Q: What surface of the target, an AraC family transcriptional regulator, does this nanobody series cover?

A: The modelled site spans several helices, a neighbouring group of strands and a few loop residues. Every structure and every effect on binding discussed here is computed, not measured.

Q: Here are the sequences, each numbered straight along its chain, with no antibody numbering scheme.

Target: MVRNVRAAEFETVPRAVVAVGNDYSAGFEVAPHKHRRGQLLYATCGVMLVGTAAGTWLVPPDQAVWIPPWTVHSMRSTGARLGTRNLFIEPGAIDGLPEDCRVVRITPLMRALVLEAVDLPLEYEADGRGGLIMNLLLHELRSLPVQPMNLPMPASGLLADLCHEFALAPDPHATIDDWCGRLAMSRRSFTRAFRTETGLSFAQWRQRACLFAAMPRLGRGEAVTSVALDLGYDSVAAFTTMFRRLLGDAPSRYFRQVADGHWPAAQA

Starting nanobody: QLQLVESGGGLVQAGGSMRLSCAASRNVFFATMGWHRQAPGKQRELVAKIFEGDTNYADSVKGRFTISRDNTKNTVYLQMNSLKVEDTAVYYCAAEPNFGPRPYWGQGTQVTVSS

Round one makes the mutation F30P in the binder's CDR1. The starting design has no reliable placement on the target, so its contacts are unknown. Would you expect F30P to destabilise the complex?

A: Yes, the complex is predicted to be less stable. The variant cannot be placed reliably either. Proline removes an aromatic ring and restricts the backbone, and either might matter.

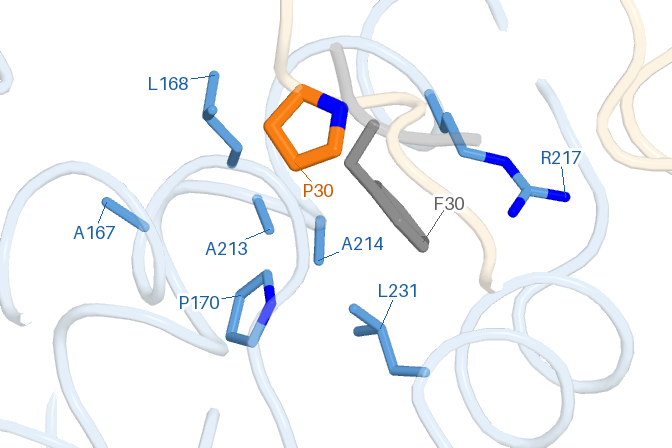
F30P near target L168, A213, R217 and L231, with the old side chain gray, the new one orange and target residues blue. Dashes in these pictures mark polar contacts in a single prediction; the discussion ignores those that don't recur across predictions.

Q: Round two returns to the start for F99S in CDR3. Pick the right word for this variant's binding: stronger or weaker?

A: Weaker, by prediction. Trading a large hydrophobic ring for a small hydroxyl may leave less surface to bury, but the placement is too uncertain to say.

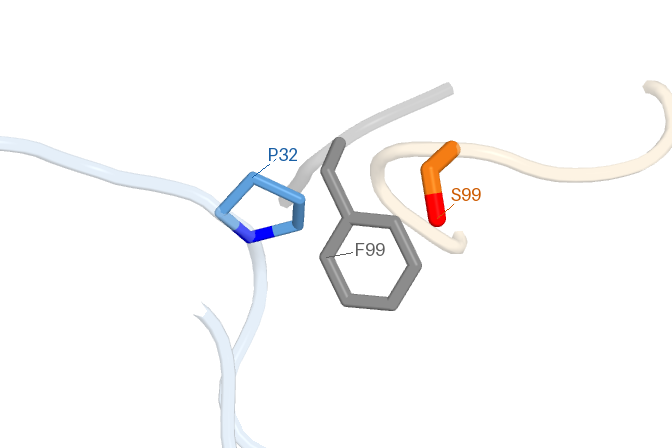
F99S near target P32, with the old binder laid onto the new pose.

Q: Round three puts an acid into CDR1 with F30D. Statement: this would impair recognition of the target. True?

A: True, recognition is expected to suffer. No dependable contacts explain it, although a charge generally costs more to bury than a phenyl ring.

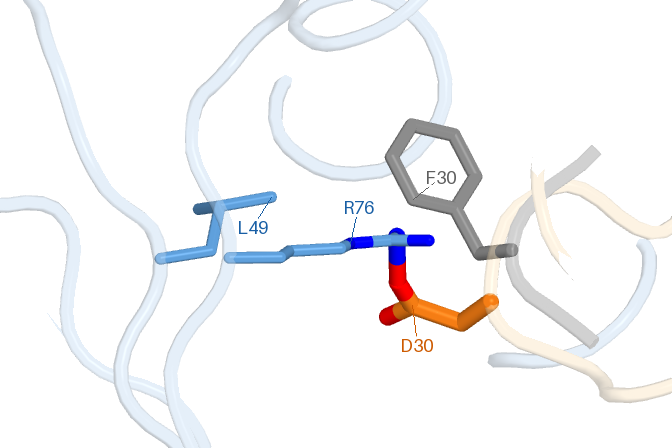
F30D near target L49 and R76, with the old binder laid onto the new pose.

Q: Round four replaces an acid in CDR3 with an aromatic residue, E96Y. Would you expect that to destabilise the complex?

A: Yes, predicted stability falls below that of the start. The binder's position remains unsettled, so the cause is unclear.

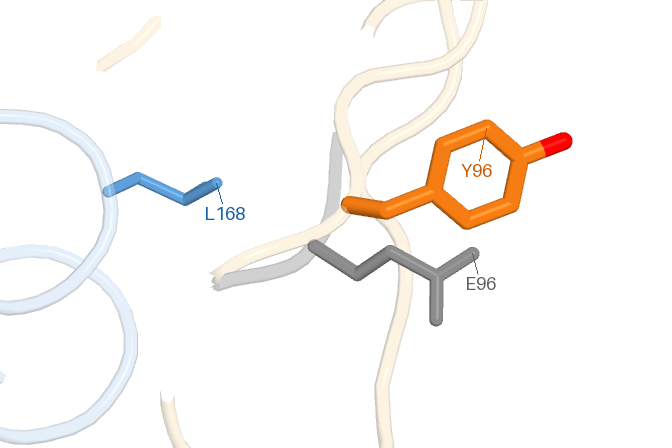
E96Y beside target L168.

Q: Round five tries F99L, which keeps that CDR3 position hydrophobic. Is binding stronger or weaker?

A: Weaker in the prediction, again without a trustworthy placement. Since serine and leucine both rank below phenylalanine, the ring's size or flat shape may matter.

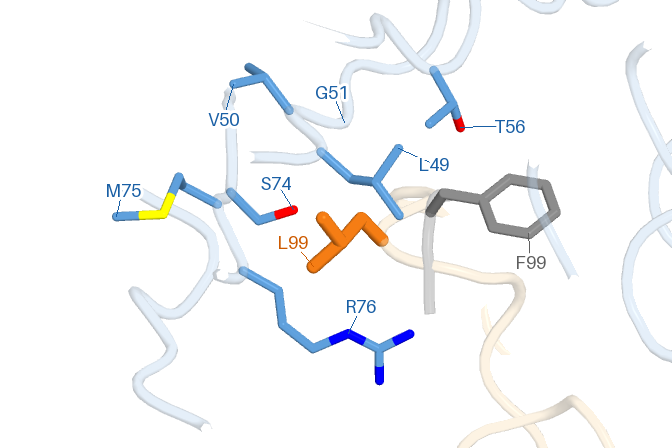
F99L among target L49, V50, S74, M75 and R76.

Q: Round six makes E52S in CDR2 of the starting design. Suppose I say it would impair recognition. True?

A: Not true; recognition is predicted to improve, and this becomes the best design so far. The binder now takes a defined position, where its S52 hydrogen-bonds to target R220 and E222 and rests against R220. A glutamate here would plausibly be repelled by E222, whereas a short, neutral hydroxyl can partner both the acid and the base.

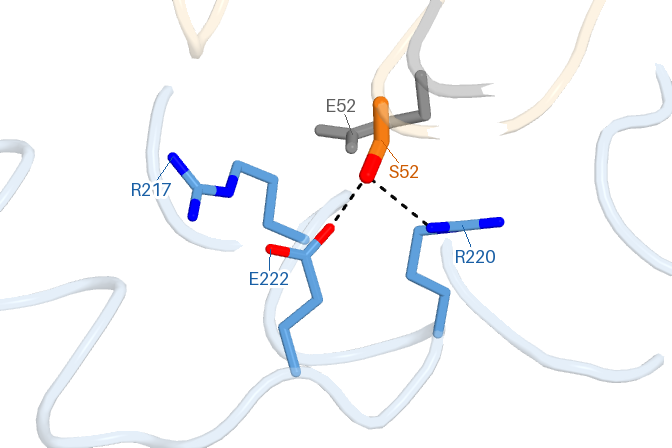
E52S with target R217, R220 and E222.

Q: With E52S carried forward, round seven tries F30Y. The binder's F30 nestles among target A213, A214, R217, V227, D230 and L231. Would you expect the mutation to destabilise the complex?

A: Yes, the predicted destabilisation is large, and the binder no longer has a clear placement. This helical pocket is mostly nonpolar, and it may offer neither room nor a suitable partner for the added hydroxyl. A snug hydrophobic fit would also be consistent with the results for proline and aspartate.

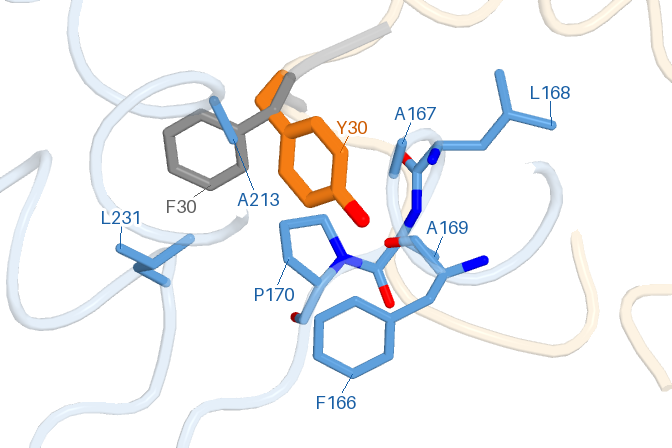
F30Y laid onto the earlier design's pose, near target L168, P170, A213 and L231.

Q: Round eight is P97F in CDR3, where the proline lies against target L168. Which word fits the variant's binding: stronger or weaker?

A: Much weaker, as computed, with no reliable contacts to inspect. Proline may hold CDR3 in a useful shape, or the larger ring may simply not fit beside L168.

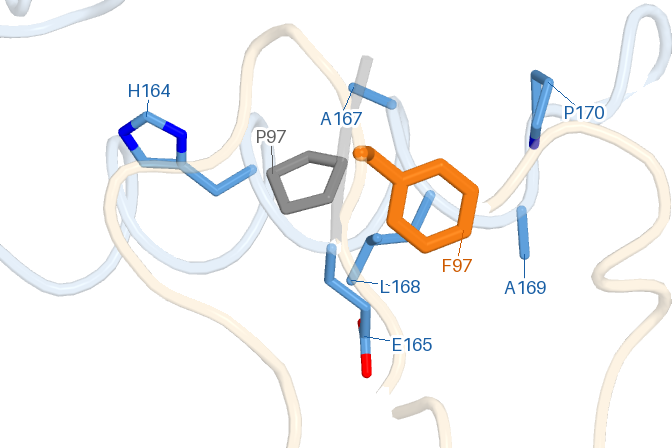
P97F laid onto the earlier design's pose, near target H164, E165 and L168.

Q: Round nine replaces that same proline next to target L168 with tyrosine. Statement: P97Y would impair recognition. True?

A: True, predicted recognition drops sharply and the placement is again uncertain. Both aromatics fare badly, which suggests a need for something compact or rigid, though these variants cannot separate the two ideas.

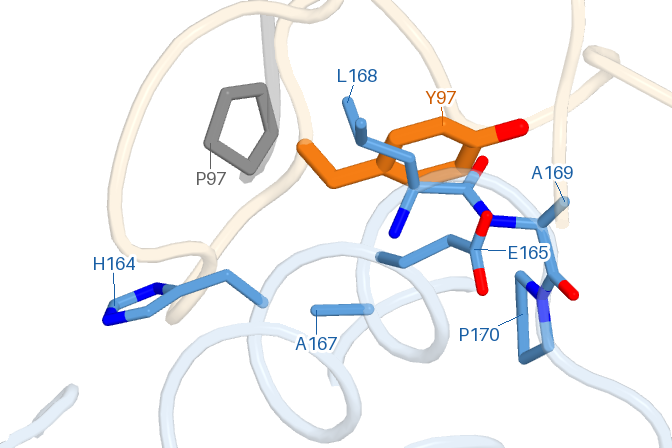
P97Y laid onto the earlier design's pose, near target H164, E165 and L168.

Q: Round ten makes G100N in CDR3. This glycine has no lasting contact with the target. Would you expect a less stable complex?

A: Yes, the modelled complex is far less stable and loses its defined arrangement. Direct contacts don't explain this. Glycine allows backbone angles that most residues disfavour, so the loop may depend on it to turn.

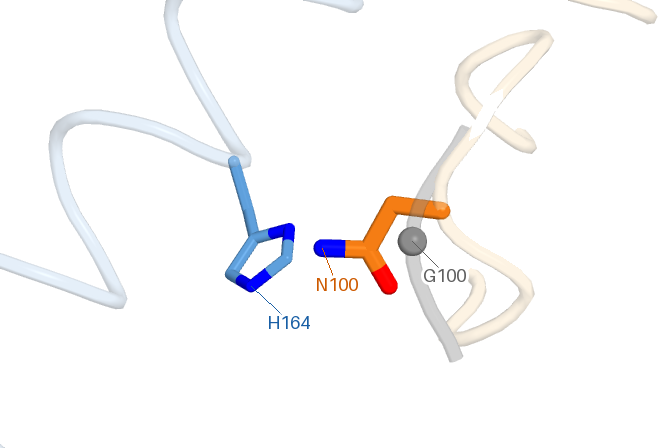
G100N laid onto the earlier design's pose, near target H164.

Q: Round eleven adds F29A to the E52S design. The binder's F29, in CDR1, leans on target D230. Pick the word for binding: stronger or weaker?

A: Much stronger, by prediction, making F29A+E52S the best design so far. The backbone of A29 hydrogen-bonds to target R217. A phenyl ring is a poor partner for an aspartate, and removing it may let CDR1 settle closer to the helices. The gain comes despite two losses: the hydrogen bond from binder T32 to target R76, and the salt bridge from binder K49 to target E29.

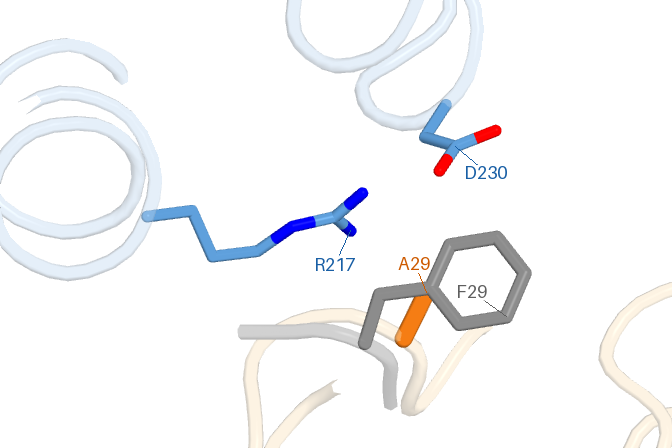
F29A with target R217 and D230.

Q: Round twelve builds on that pair with N98Y in CDR3. The asparagine hydrogen-bonds to target R76. Is it true that N98Y would impair recognition?

A: Not true; computed recognition improves, and F29A+E52S+N98Y is now the best design so far. Y98 hydrogen-bonds to target R76 through both its side chain and its backbone, and also bonds to the backbone of target S77. It lies against target L49, R76 and P216.

Next door, binder F99 gains contact with target V50, S74 and M75, while binder F51 parts from target R76 and binder P101 from target H164. Tyrosine probably helps by keeping polar bonding while adding a broad ring that seats CDR3 against the strands.

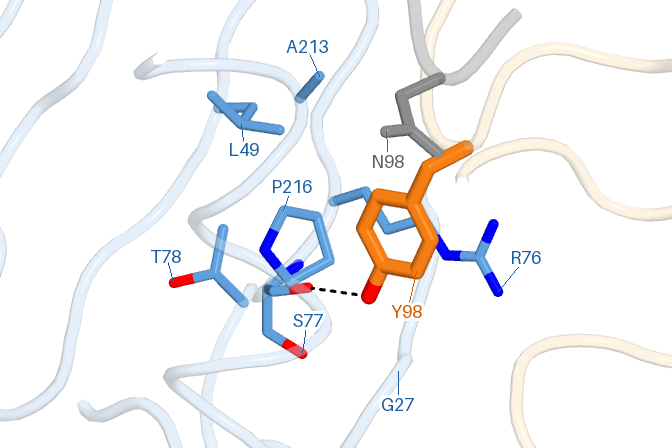
N98Y with target L49, R76, S77 and P216.

Q: Keeping those three mutations, round thirteen tries A31L in CDR1, where the alanine touches target L168. Would you expect it to destabilise the complex?

A: Yes, and severely, according to the prediction. The variant has no dependable placement. Two leucines are chemically compatible, so the likely problem is space: a gap that suits a methyl group may not take a branched chain.

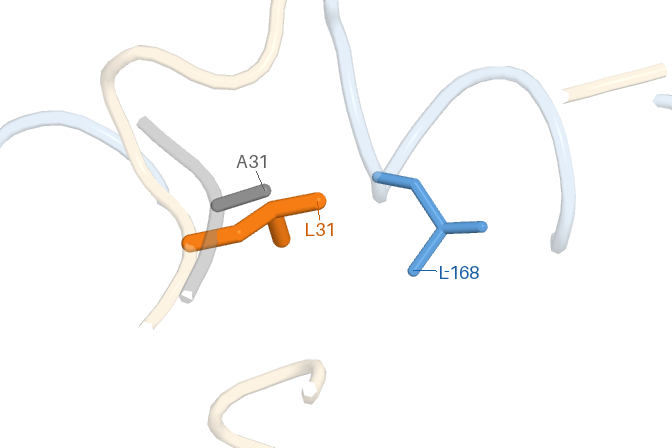
A31L beside target L168.

Q: Round fourteen makes F51Q in CDR2. The binder's F51 rests on target P216, R217 and R220. Stronger or weaker binding?

A: Far weaker, as modelled. Q51 touches target R76 instead of those helical residues. Binder S52 gains a backbone hydrogen bond to target R220 but loses its bond to E222. Binder A95 also loses contact with target L168, and binder Y98 loses its backbone bond to R76. The phenyl ring probably gives the proline and arginines a flat surface that a flexible amide cannot, and its removal seems to shift other parts of the interface.

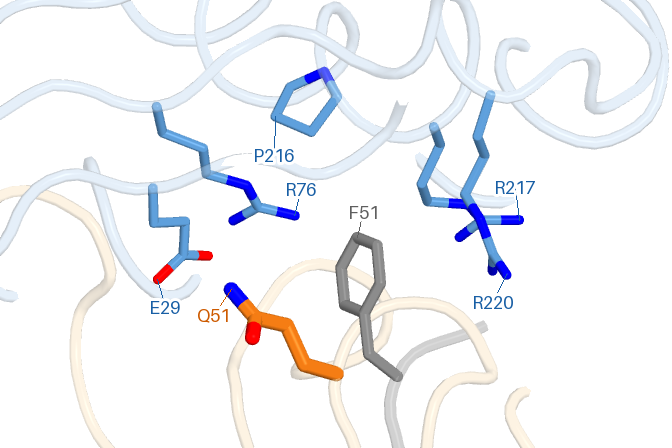
F51Q with target E29, R76, P216, R217 and R220.

Q: Which variant ranks highest overall?

A: F29A+E52S+N98Y, which is predicted to bind far better than the start and has a confidently modelled interface.

Its sequence: QLQLVESGGGLVQAGGSMRLSCAASRNVAFATMGWHRQAPGKQRELVAKIFSGDTNYADSVKGRFTISRDNTKNTVYLQMNSLKVEDTAVYYCAAEPYFGPRPYWGQGTQVTVSS

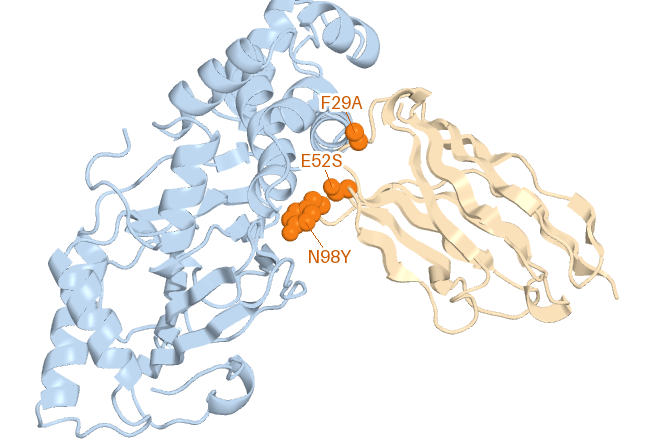
The whole final complex, with the target pale blue, the binder pale orange and the side chains that differ from the start as orange spheres.

Q: What does this target want from a binder?

A: The predictions favour aromatic anchors on two surfaces. On the helices, binder F30 fills the pocket around target A213, V227 and L231, and binder F51 covers target P216, R217 and R220. On the strands, binder Y98 and F99 spread over target L49 and R76, with the tyrosine adding hydrogen bonds.

Beside those anchors, they favour small binder residues: alanine at 29, serine at 52 facing target E222, compact A31 and P97 against target L168, and glycine at 100. Complementary charges complete the modelled interface, pairing binder R26, D54 and R102 with target E165, R220 and D161 respectively, although no round tests those pairs.

The predictions argue against adding bulk at binder positions 31, 97 or 100, keeping a phenyl ring at 29 or glutamate at 52, and replacing the phenylalanines at 30, 51 or 99. At position 30, even one extra hydroxyl is strongly disfavoured.